The target is a glycolipid-binding domain-containing protein from Paenibacillus, or possibly one domain of it.

Target sequence: MEKGGMMMTYDVIWKRLEGEGLEYCTVTLQPATVIQGKVICADADRCFVEYEVKCDAEGGTEEVVVCYHEEQKLRTLKLERDHQDRWTVNGVVREELTGAKDIDIGVTPSTNVLPIRRLQLEIGQCAEVMAAWICFPEFKVQPLLQSYEKTGDNTYIYRSIDSGYTARLQVDANGVAMNYEDQWSAL

The site is a surface of beta strands and neighbouring loops, and the binder is a helical miniprotein of 65 residues.

Starting binder sequence: MTNEEAIEEINELLNELFDVDDLEEFFKKLAEVFKYLDDEDRKALSRFVEEKIEEYMERKRKEEQ

Predicted structure:
């Protein structure tokens, strides 16, 4: 079953377009999605971020660990989501995140694959979602209302609804970002 | 580690890049060394490393074609 056998694990490397930085990311899609990344921020933000995202069988985020090295500090976030879309952050229930199915890690385009694969949009379709968003440099988790619109076979428009931020995405056949307008480009 | 030692370490890592079989370990080592660089060197070496990784990825794509 050539077309039914998804790529198990592969690597993506991104460069930052606004500032200096690189990311090495491993994407596993079978038997369930696991995304692991190492982000080097080489400009004024001066950080190193390591993360792992594990998803359930439906593609919803189940467990996330993020380690943020900033100057001489190491900060860690561990997030968990249950089957009722309830979230804990470092073991503490966060009611305002209830209903989010995906993590969004603000220093990488890797997690955009999660709603893209889960939503299975047809060209012309738009869907609104809520993400559990880790924002940087604050390194805090908050809800983020988003929309995804599929504009072509491998192209999307991403929007942050409250801010009005918009970006065009070009993805590979698996939905992993290759070009994220003005922010990241795959090498 | 001093800034000069970090520069030397990055150059050693880059000399081995085209023979590396574990990019994840390469990036781990790179990230550890980058934290010892001064601001100007960090930005300049980031651009240089990016250029070398881009060459590496292009070579890998040609080998797979």
């Amino acid at each position: 079953m050539e077309k039914g056998g998804m790529m198990m694990t592969y690597d993506v490397i991104w460069k930052r377009l606004e500032g200096e930085g690189l990311e090495y990311c491993t994407v596993t899609l079978q038997p369930a999605t696991v995304i692991q990344g190492k982000v080097i921020c080489a400009d004024a933000d001066r950080c190193f971020v390591e993360y792992e995202v594990k998803c359930d069988a439906e593609g919803g985020t189940e467990e996330v660990v993020v380690c943020y090295h900033e100057e001489q500090k190491l900060r860690t976030l561990k997030l968990e989501r249950d089957h009722q879309d309830r979230w804990t952050v470092n073991g503490v229930v966060r009611e305002e995140l209830t209903g989010a199915k995906d993590i969004d890690i603000g220093v990488t385009p890797s997690t955009n694959v999660l709603p893209i694969r889960r939503l299975q949009l047809e060209i012309g379709q738009c869907a609104e979602v809520m993400a559990a968003w880790i924002c940087f440099p604050e390194f805090k988790v908050q809800p983020l209302l988003q929309s995804y619109e599929k504009t072509g076979d491998n192209t999307y428009i991403y929007r942050s609804i409250d801010s009005g931020y918009t970006a065009r995405l070009q993805v590979d056949a698996n939905g992993v970002a290759m070009n994220y307008e003005d922010q990241w480009s795959a090498l | 580690m001093t800034n000069e030692e970090a520069i030397e370490e990055i150059n050693e890592l880059l000399n081995e890049l085209f023979d590396v079989d574990d990019l994840e370990e390469f990036f781990k080592k790179l990230a550890e060394v980058f934290k010892y660089l001064d601001d100007e060197d960090r930005k300049a070496l980031s651009r240089f490393v990016e250029e070398k990784i881009e060459e590496y990825m292009e070579r890998k794509r040609k080998e797979e074609q």

Every structure and every judgement about binding here is computed, and nothing has been measured.

The target's strands present Ile13, Leu22, Tyr24, Ile40 and Phe48, a largely hydrophobic patch with the charged Lys15, Glu20, Lys38 and Arg46 nearby. The binder's second helix lies against target Ile13, Tyr24, Lys38, Ile40 and Phe48. Its third helix runs past target Ala42, Leu22, Ile13 and Leu187, forming salt bridges to Arg46, Glu20 and Lys15. Each variant is built from the best design so far, called the working design, and is compared with it. Mutations always refer to the binder.

The first variant, V49S/E50D, is predicted to be very harmful. In the starting design, binder Val49 and Glu50 both rest on target Leu22, and Glu50 forms a salt bridge with target Lys15. Serine offers less nonpolar surface than valine, and aspartate has a shorter reach than glutamate, so either could loosen this region. The model cannot place the variant reliably, however, so there are no new contacts to check. The starting design remains the working design.

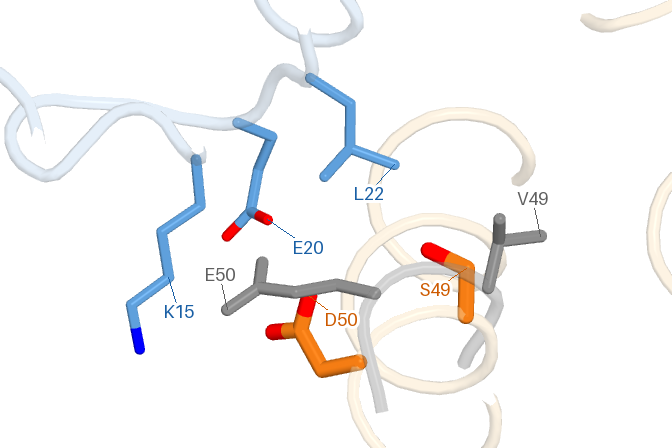
V49S/E50D is laid onto the earlier design's pose, with old side chains in gray, new ones in orange, and target Lys15, Glu20 and Leu22 in blue. These views use one predicted model apiece and draw its polar contacts as dashes; the text follows the consensus of the predictions, so the two can differ.

With A31M/S46I, predicted affinity increases greatly. Binder Ala31 touches target Ile40 and Phe48, and the longer methionine keeps both while reaching the target's Lys38 and Glu50. Binder Ser46 only grazes target Glu20, Gly21 and Ala42, whereas isoleucine settles against them and also meets Leu22, Ile40 and Cys41. Both mutations seem to fill spare room with nonpolar side chains, which generally helps by shielding hydrophobic surface from water. Their separate shares are unknown, and both are carried forward.

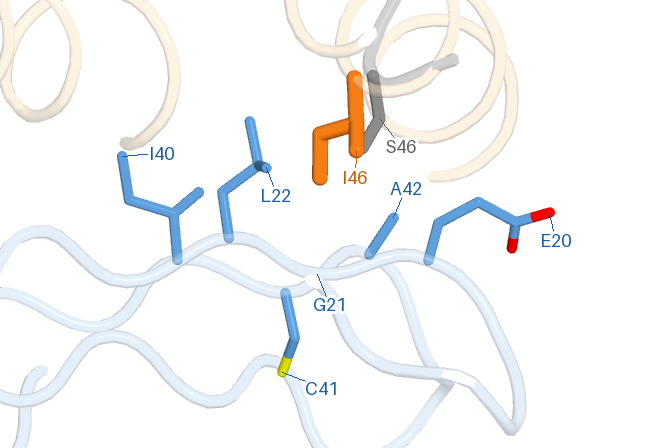
S46I is shown with target Glu20, Gly21, Leu22, Ile40, Cys41 and Ala42.

I53D/E54D is much less likely to bind, by the model. Binder Ile53 sits against target Ile13 and Leu187, while binder Glu54 touches Leu187 and pairs with target Lys15. The variant has no dependable pose, so any explanation rests on these old contacts. Burying a charge among hydrocarbon side chains at position 53 is probably costly, and the shorter acid at 54 may miss the lysine. Both mutations are dropped.

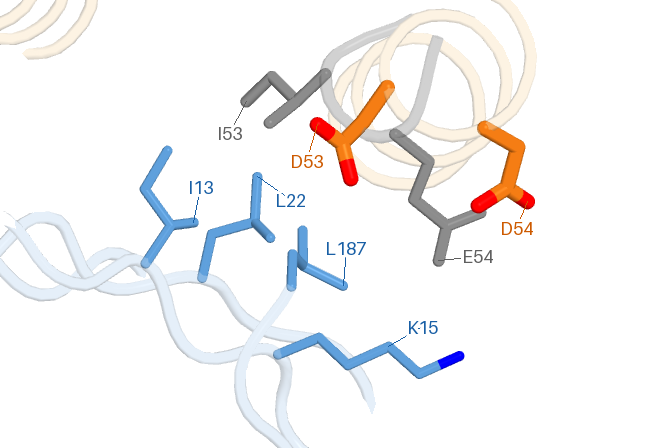
I53D/E54D is shown with target Ile13, Lys15, Leu22 and Leu187.

The L23I/E50D variant is predicted to bind far more weakly. Binder Leu23 spans target Ile13 and Tyr24, but isoleucine, which branches closer to the backbone, keeps only Tyr24. Binder Asp50 still touches target Leu22 but loses the salt bridge to Lys15, showing how a mutation can preserve a charge without preserving its pairing. Binder Lys35 also leaves target His69. Either mutation could be responsible, and the working design stands.

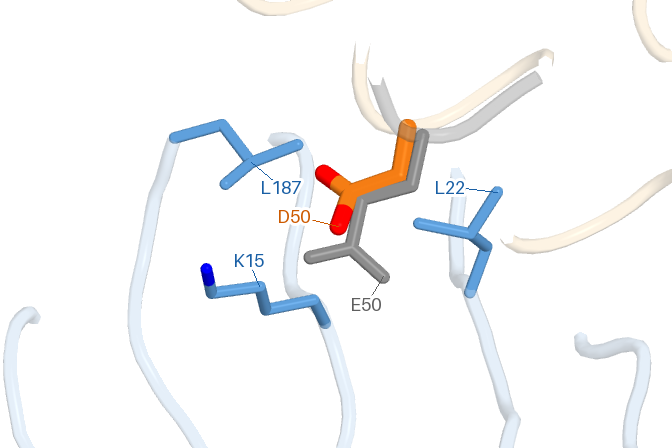
E50D appears beside target Lys15, Leu22 and Leu187.

For F34I/E54P, predicted affinity decreases sharply. Binder Ile34 touches target Ile40 and Phe48 just as the phenylalanine does. Binder Pro54, however, makes no lasting contact, giving up the glutamate's hold on target Lys15 and Leu187. Proline also lacks the backbone NH that a helix uses for hydrogen bonding, and a distorted helix might explain why binder Leu23, Lys35 and Lys43 lose contacts too. That makes proline the likelier cause, though it is not tested alone. Neither mutation is kept.

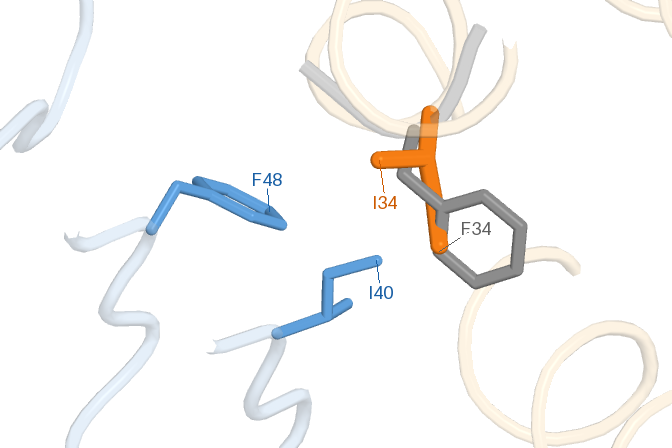
F34I is drawn with target Ile40 and Phe48.

E24L/R61L is predicted to be strongly harmful. Binder position 24 rests on target Tyr24 before and after, and position 61 goes from brushing target Leu187 to no steady contact. These small local changes do not explain the outcome. Elsewhere, binder Leu23 and Phe27 come off target Ile13 as binder Met57 settles onto it, and binder Phe34 loses target Phe48, suggesting a shift in how the helices sit. The variant is discarded.

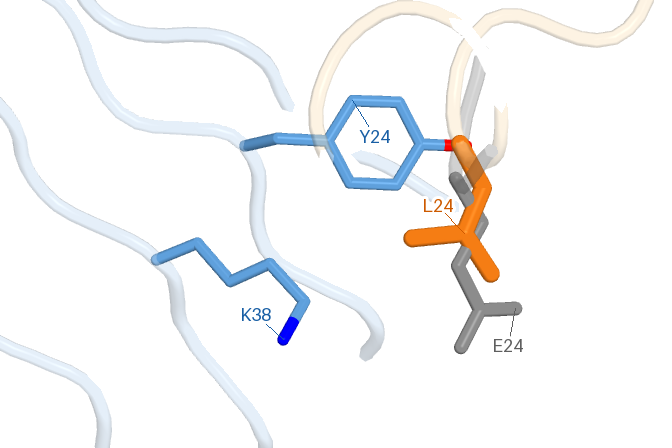
E24L is shown near target Tyr24 and Lys38.

K35R/R42V is predicted to be harmless, with no clear gain. Binder Lys35 lies against target Phe48 and His69, which arginine only skims. At binder position 42, valine keeps target Ala42 and Arg46 and loses Phe48, while removing a positive charge that sits close to Arg46. That target arginine gains hydrogen bonds to the backbone of binder Phe34 and Leu37, but binder Ile46 loses target Cys41 and Ala42. Gains and losses plausibly cancel, and the working design is unchanged.

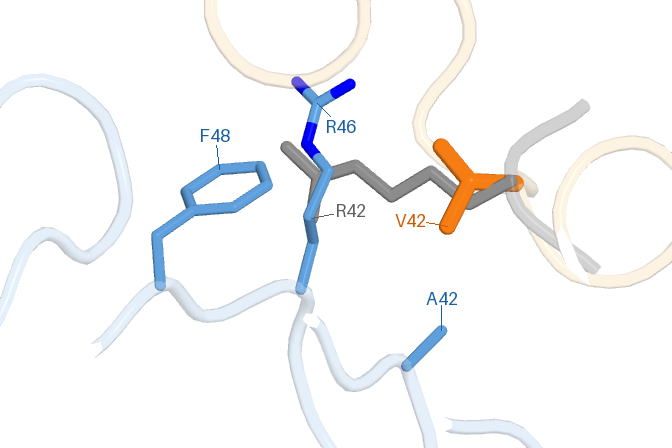
R42V is shown with target Ala42, Arg46 and Phe48.

E24K/R42K makes the design much less likely to bind, by the model. Binder Lys24 keeps the contact with target Tyr24. Binder Lys42 only brushes target Ala42, where arginine lies against Ala42, Arg46 and Phe48. Binder Phe34 and Lys35 also lose target Phe48 and His69, respectively. Looser packing at this end may be the cause, but the valine variant shows that arginine itself is not required, and the charge reversal at 24 cannot be ruled out. Neither mutation goes forward.

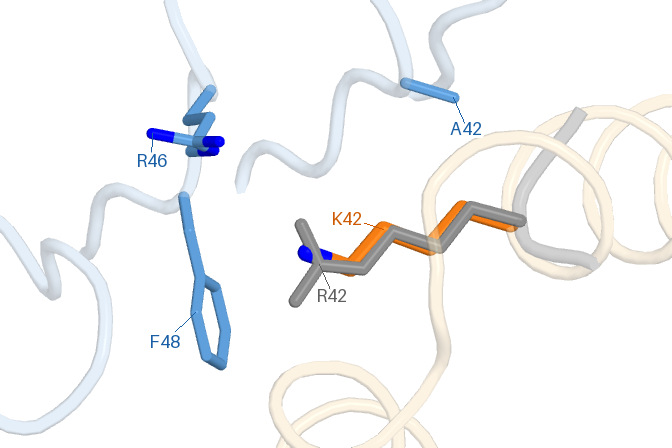
R42K is drawn beside target Ala42, Arg46 and Phe48.

With K35I/I53L, predicted affinity stays about the same. Binder Ile35 retains target Phe48 and lets go of His69. At binder position 53, leucine trades the isoleucine's partners, target Ile13 and Leu187, for Leu22. Exchanging one hydrophobic contact for another may cost little here. The working design stays as it is.

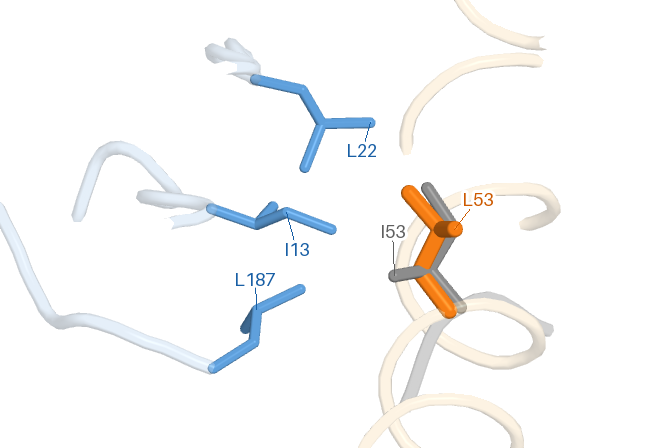
I53L appears with target Ile13, Leu22 and Leu187.

L23F/E50M is predicted to bind much more weakly. Binder Phe23 keeps the leucine's partners, target Ile13 and Tyr24. Binder Met50 still covers target Leu22 but, being uncharged, cannot form the salt bridge to Lys15. Binder Arg42 and Ile46 also lose target Ala42 and Gly21, respectively. Both a shorter acid and a long neutral side chain at 50 now accompany large losses, which suggests that charge and reach both matter, although a second mutation is always present. The variant is set aside.

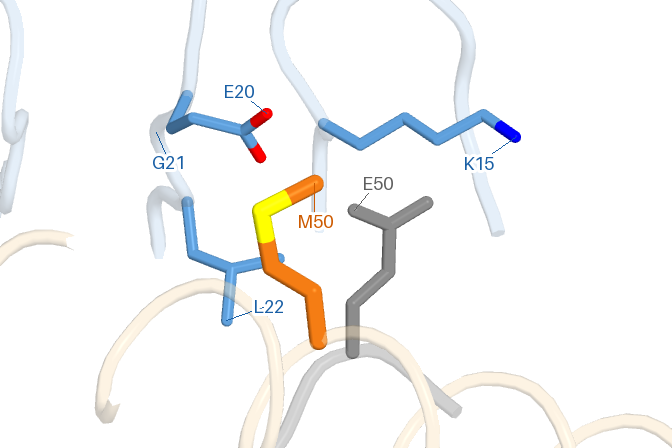
E50M is shown with target Lys15, Glu20, Gly21 and Leu22.

F27W/M57L is about as likely to bind as the working design, by the model. Binder Phe27 touches target Ile13 and Tyr24. Tryptophan adds Leu22, Glu23, Lys38 and Ile40, along with a hydrogen bond to the Lys38 backbone. Binder Leu57 rests on target Leu187, where methionine only grazes Ile13 and Leu187. The contacts do not explain the lack of benefit, a reminder that touching more of the target need not improve a design. Neither mutation is adopted.

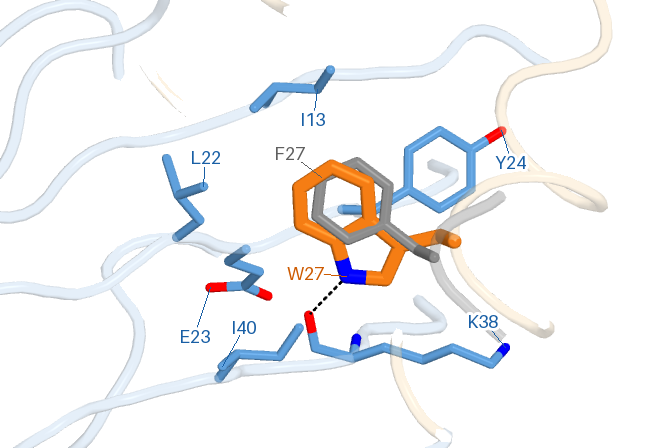
F27W is drawn among target Ile13, Leu22, Glu23, Tyr24, Lys38 and Ile40.

K28E/M31D brings a large decrease in predicted affinity. Binder position 28 hardly reaches target Lys38 as either lysine or glutamate, so the reversed charge earns no salt bridge. Binder Asp31 keeps only target Phe48, losing the methionine's contacts with target Lys38, Ile40 and Glu50. A short acid probably suits this spot poorly, since it offers little nonpolar surface and has a target glutamate nearby. The working design keeps Lys28 and Met31.

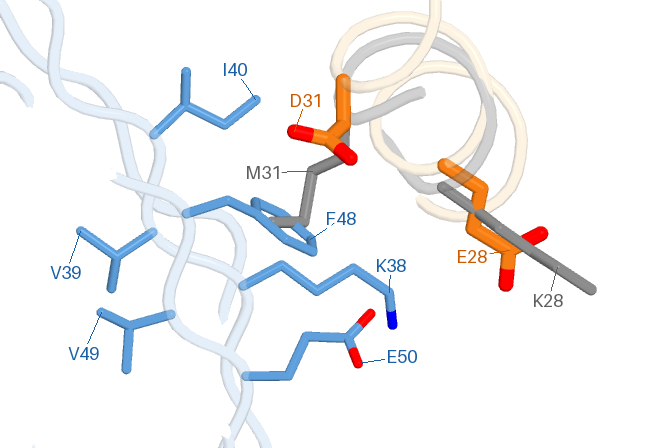
K28E/M31D is shown with target Lys38, Val39, Ile40, Phe48, Val49 and Glu50.

F27R/L30F is predicted to be severely harmful. In the working design, binder Phe27 covers target Ile13 and Tyr24, and binder Leu30 meets target Ile40. The model finds no convincing placement for the variant. Arginine would bring a charge onto hydrophobic surface, and a rigid ring at 30 might crowd the interface, but both are inferences from the earlier structure. The mutations are dropped.

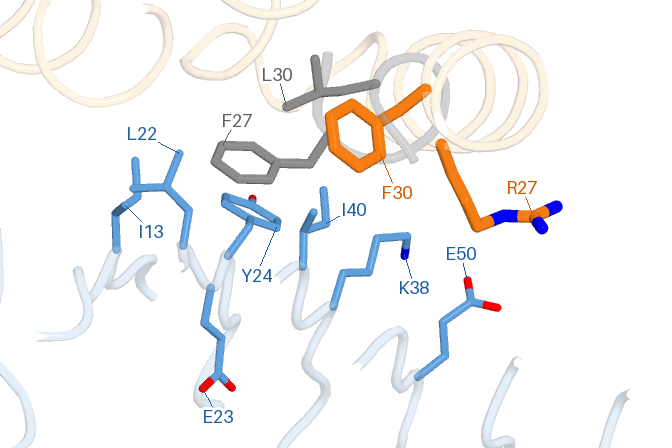
F27R/L30F is laid onto the earlier design's pose, with target Ile13, Leu22, Glu23, Tyr24, Lys38, Ile40 and Glu50.

The F34Y/I53L variant is predicted to bind more tightly. Binder Tyr34 keeps target Ile40, gives up Phe48 and gains a hydrogen bond to the backbone of target Cys41. Binder Leu53 keeps target Ile13 but not Leu187, and binder Lys35 and Arg42 shed some packing. Tyrosine's hydroxyl is an appealing explanation, because it can satisfy a backbone polar group while the ring stays on hydrophobic surface. I53L also brings no gain when paired with K35I, but neither variant isolates it. Both F34Y and I53L enter the working design.

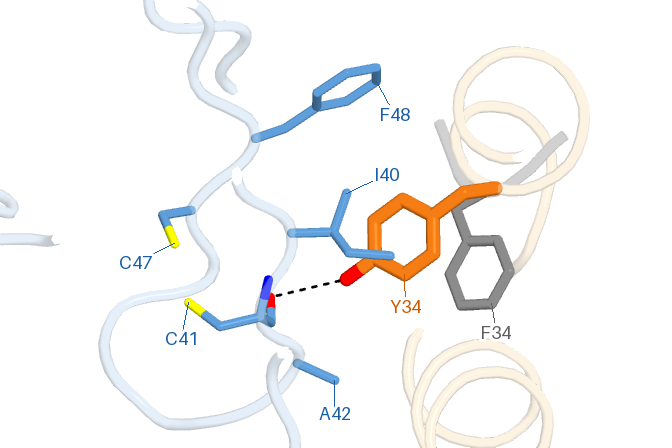
F34Y is shown with target Ile40, Cys41, Ala42, Cys47 and Phe48.

E24K/M57L leaves predicted affinity essentially unchanged. Binder position 24 stays on target Tyr24 despite its reversed charge. Binder Leu57 keeps target Leu187 but loses Ile13, both of which methionine now contacts, and binder Leu30 comes off target Ile40. The tolerance of E24K here hints that R42K matters more in their earlier pairing, though the background differs. The working design is retained.

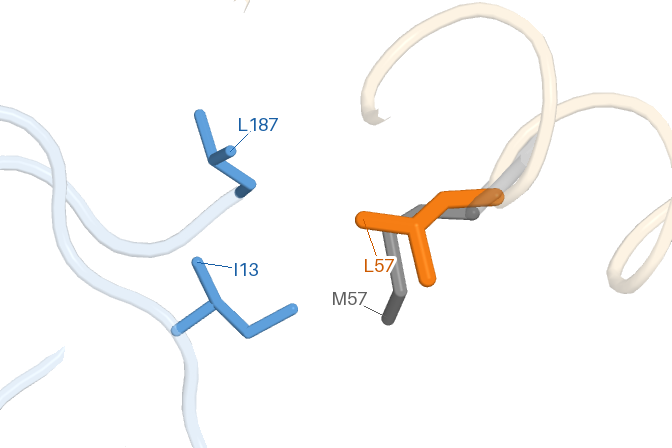
M57L appears beside target Ile13 and Leu187.

The best design overall is A31M/F34Y/S46I/I53L. It is predicted to bind far more tightly than the starting design, and its interface is modelled with confidence.

Final binder sequence: MTNEEAIEEINELLNELFDVDDLEEFFKKLMEVYKYLDDEDRKALIRFVEEKLEEYMERKRKEEQ

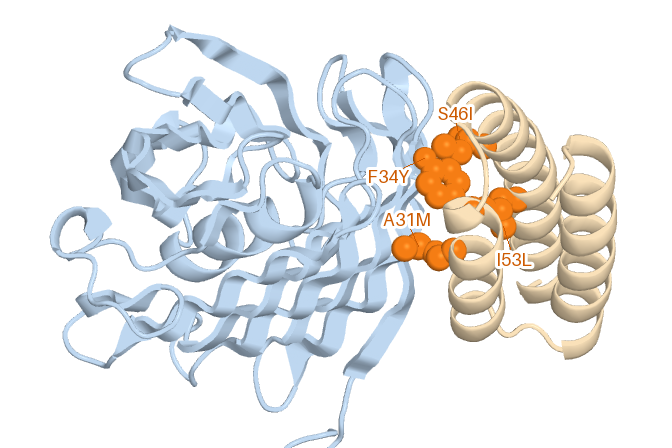
The whole final complex is shown with the target in pale blue, the binder in pale orange, and side chains that differ from the start as orange spheres.

Against this target, the predictions favor nonpolar side chains large enough to cover the strands. The greatest gain comes jointly from binder Met31, over target Ile40 and Phe48, and binder Ile46, against target Leu22 and Ile40. Binder Leu23, Phe27, Leu30, Val49, Leu53 and Met57 complete the hydrophobic face, with tryptophan tolerated at 27, isoleucine at 53 and leucine at 57. Tyrosine at 34, which hydrogen bonds to the backbone of target Cys41, is favored in combination with Leu53.

Around that face, the predictions favor glutamates at binder positions 50 and 54, both reaching target Lys15. Binder Asp39 and Arg47 pair with target Arg46 and Glu20, though no variant tests them, while positions 24, 35 and 42 accept changes in some combinations. Because the mutations come in pairs, the cautions are inferences: avoid charges at 27, 31 and 53, a small polar residue at 49, shortened or neutralized acids at 50 and 54, and proline within the third helix.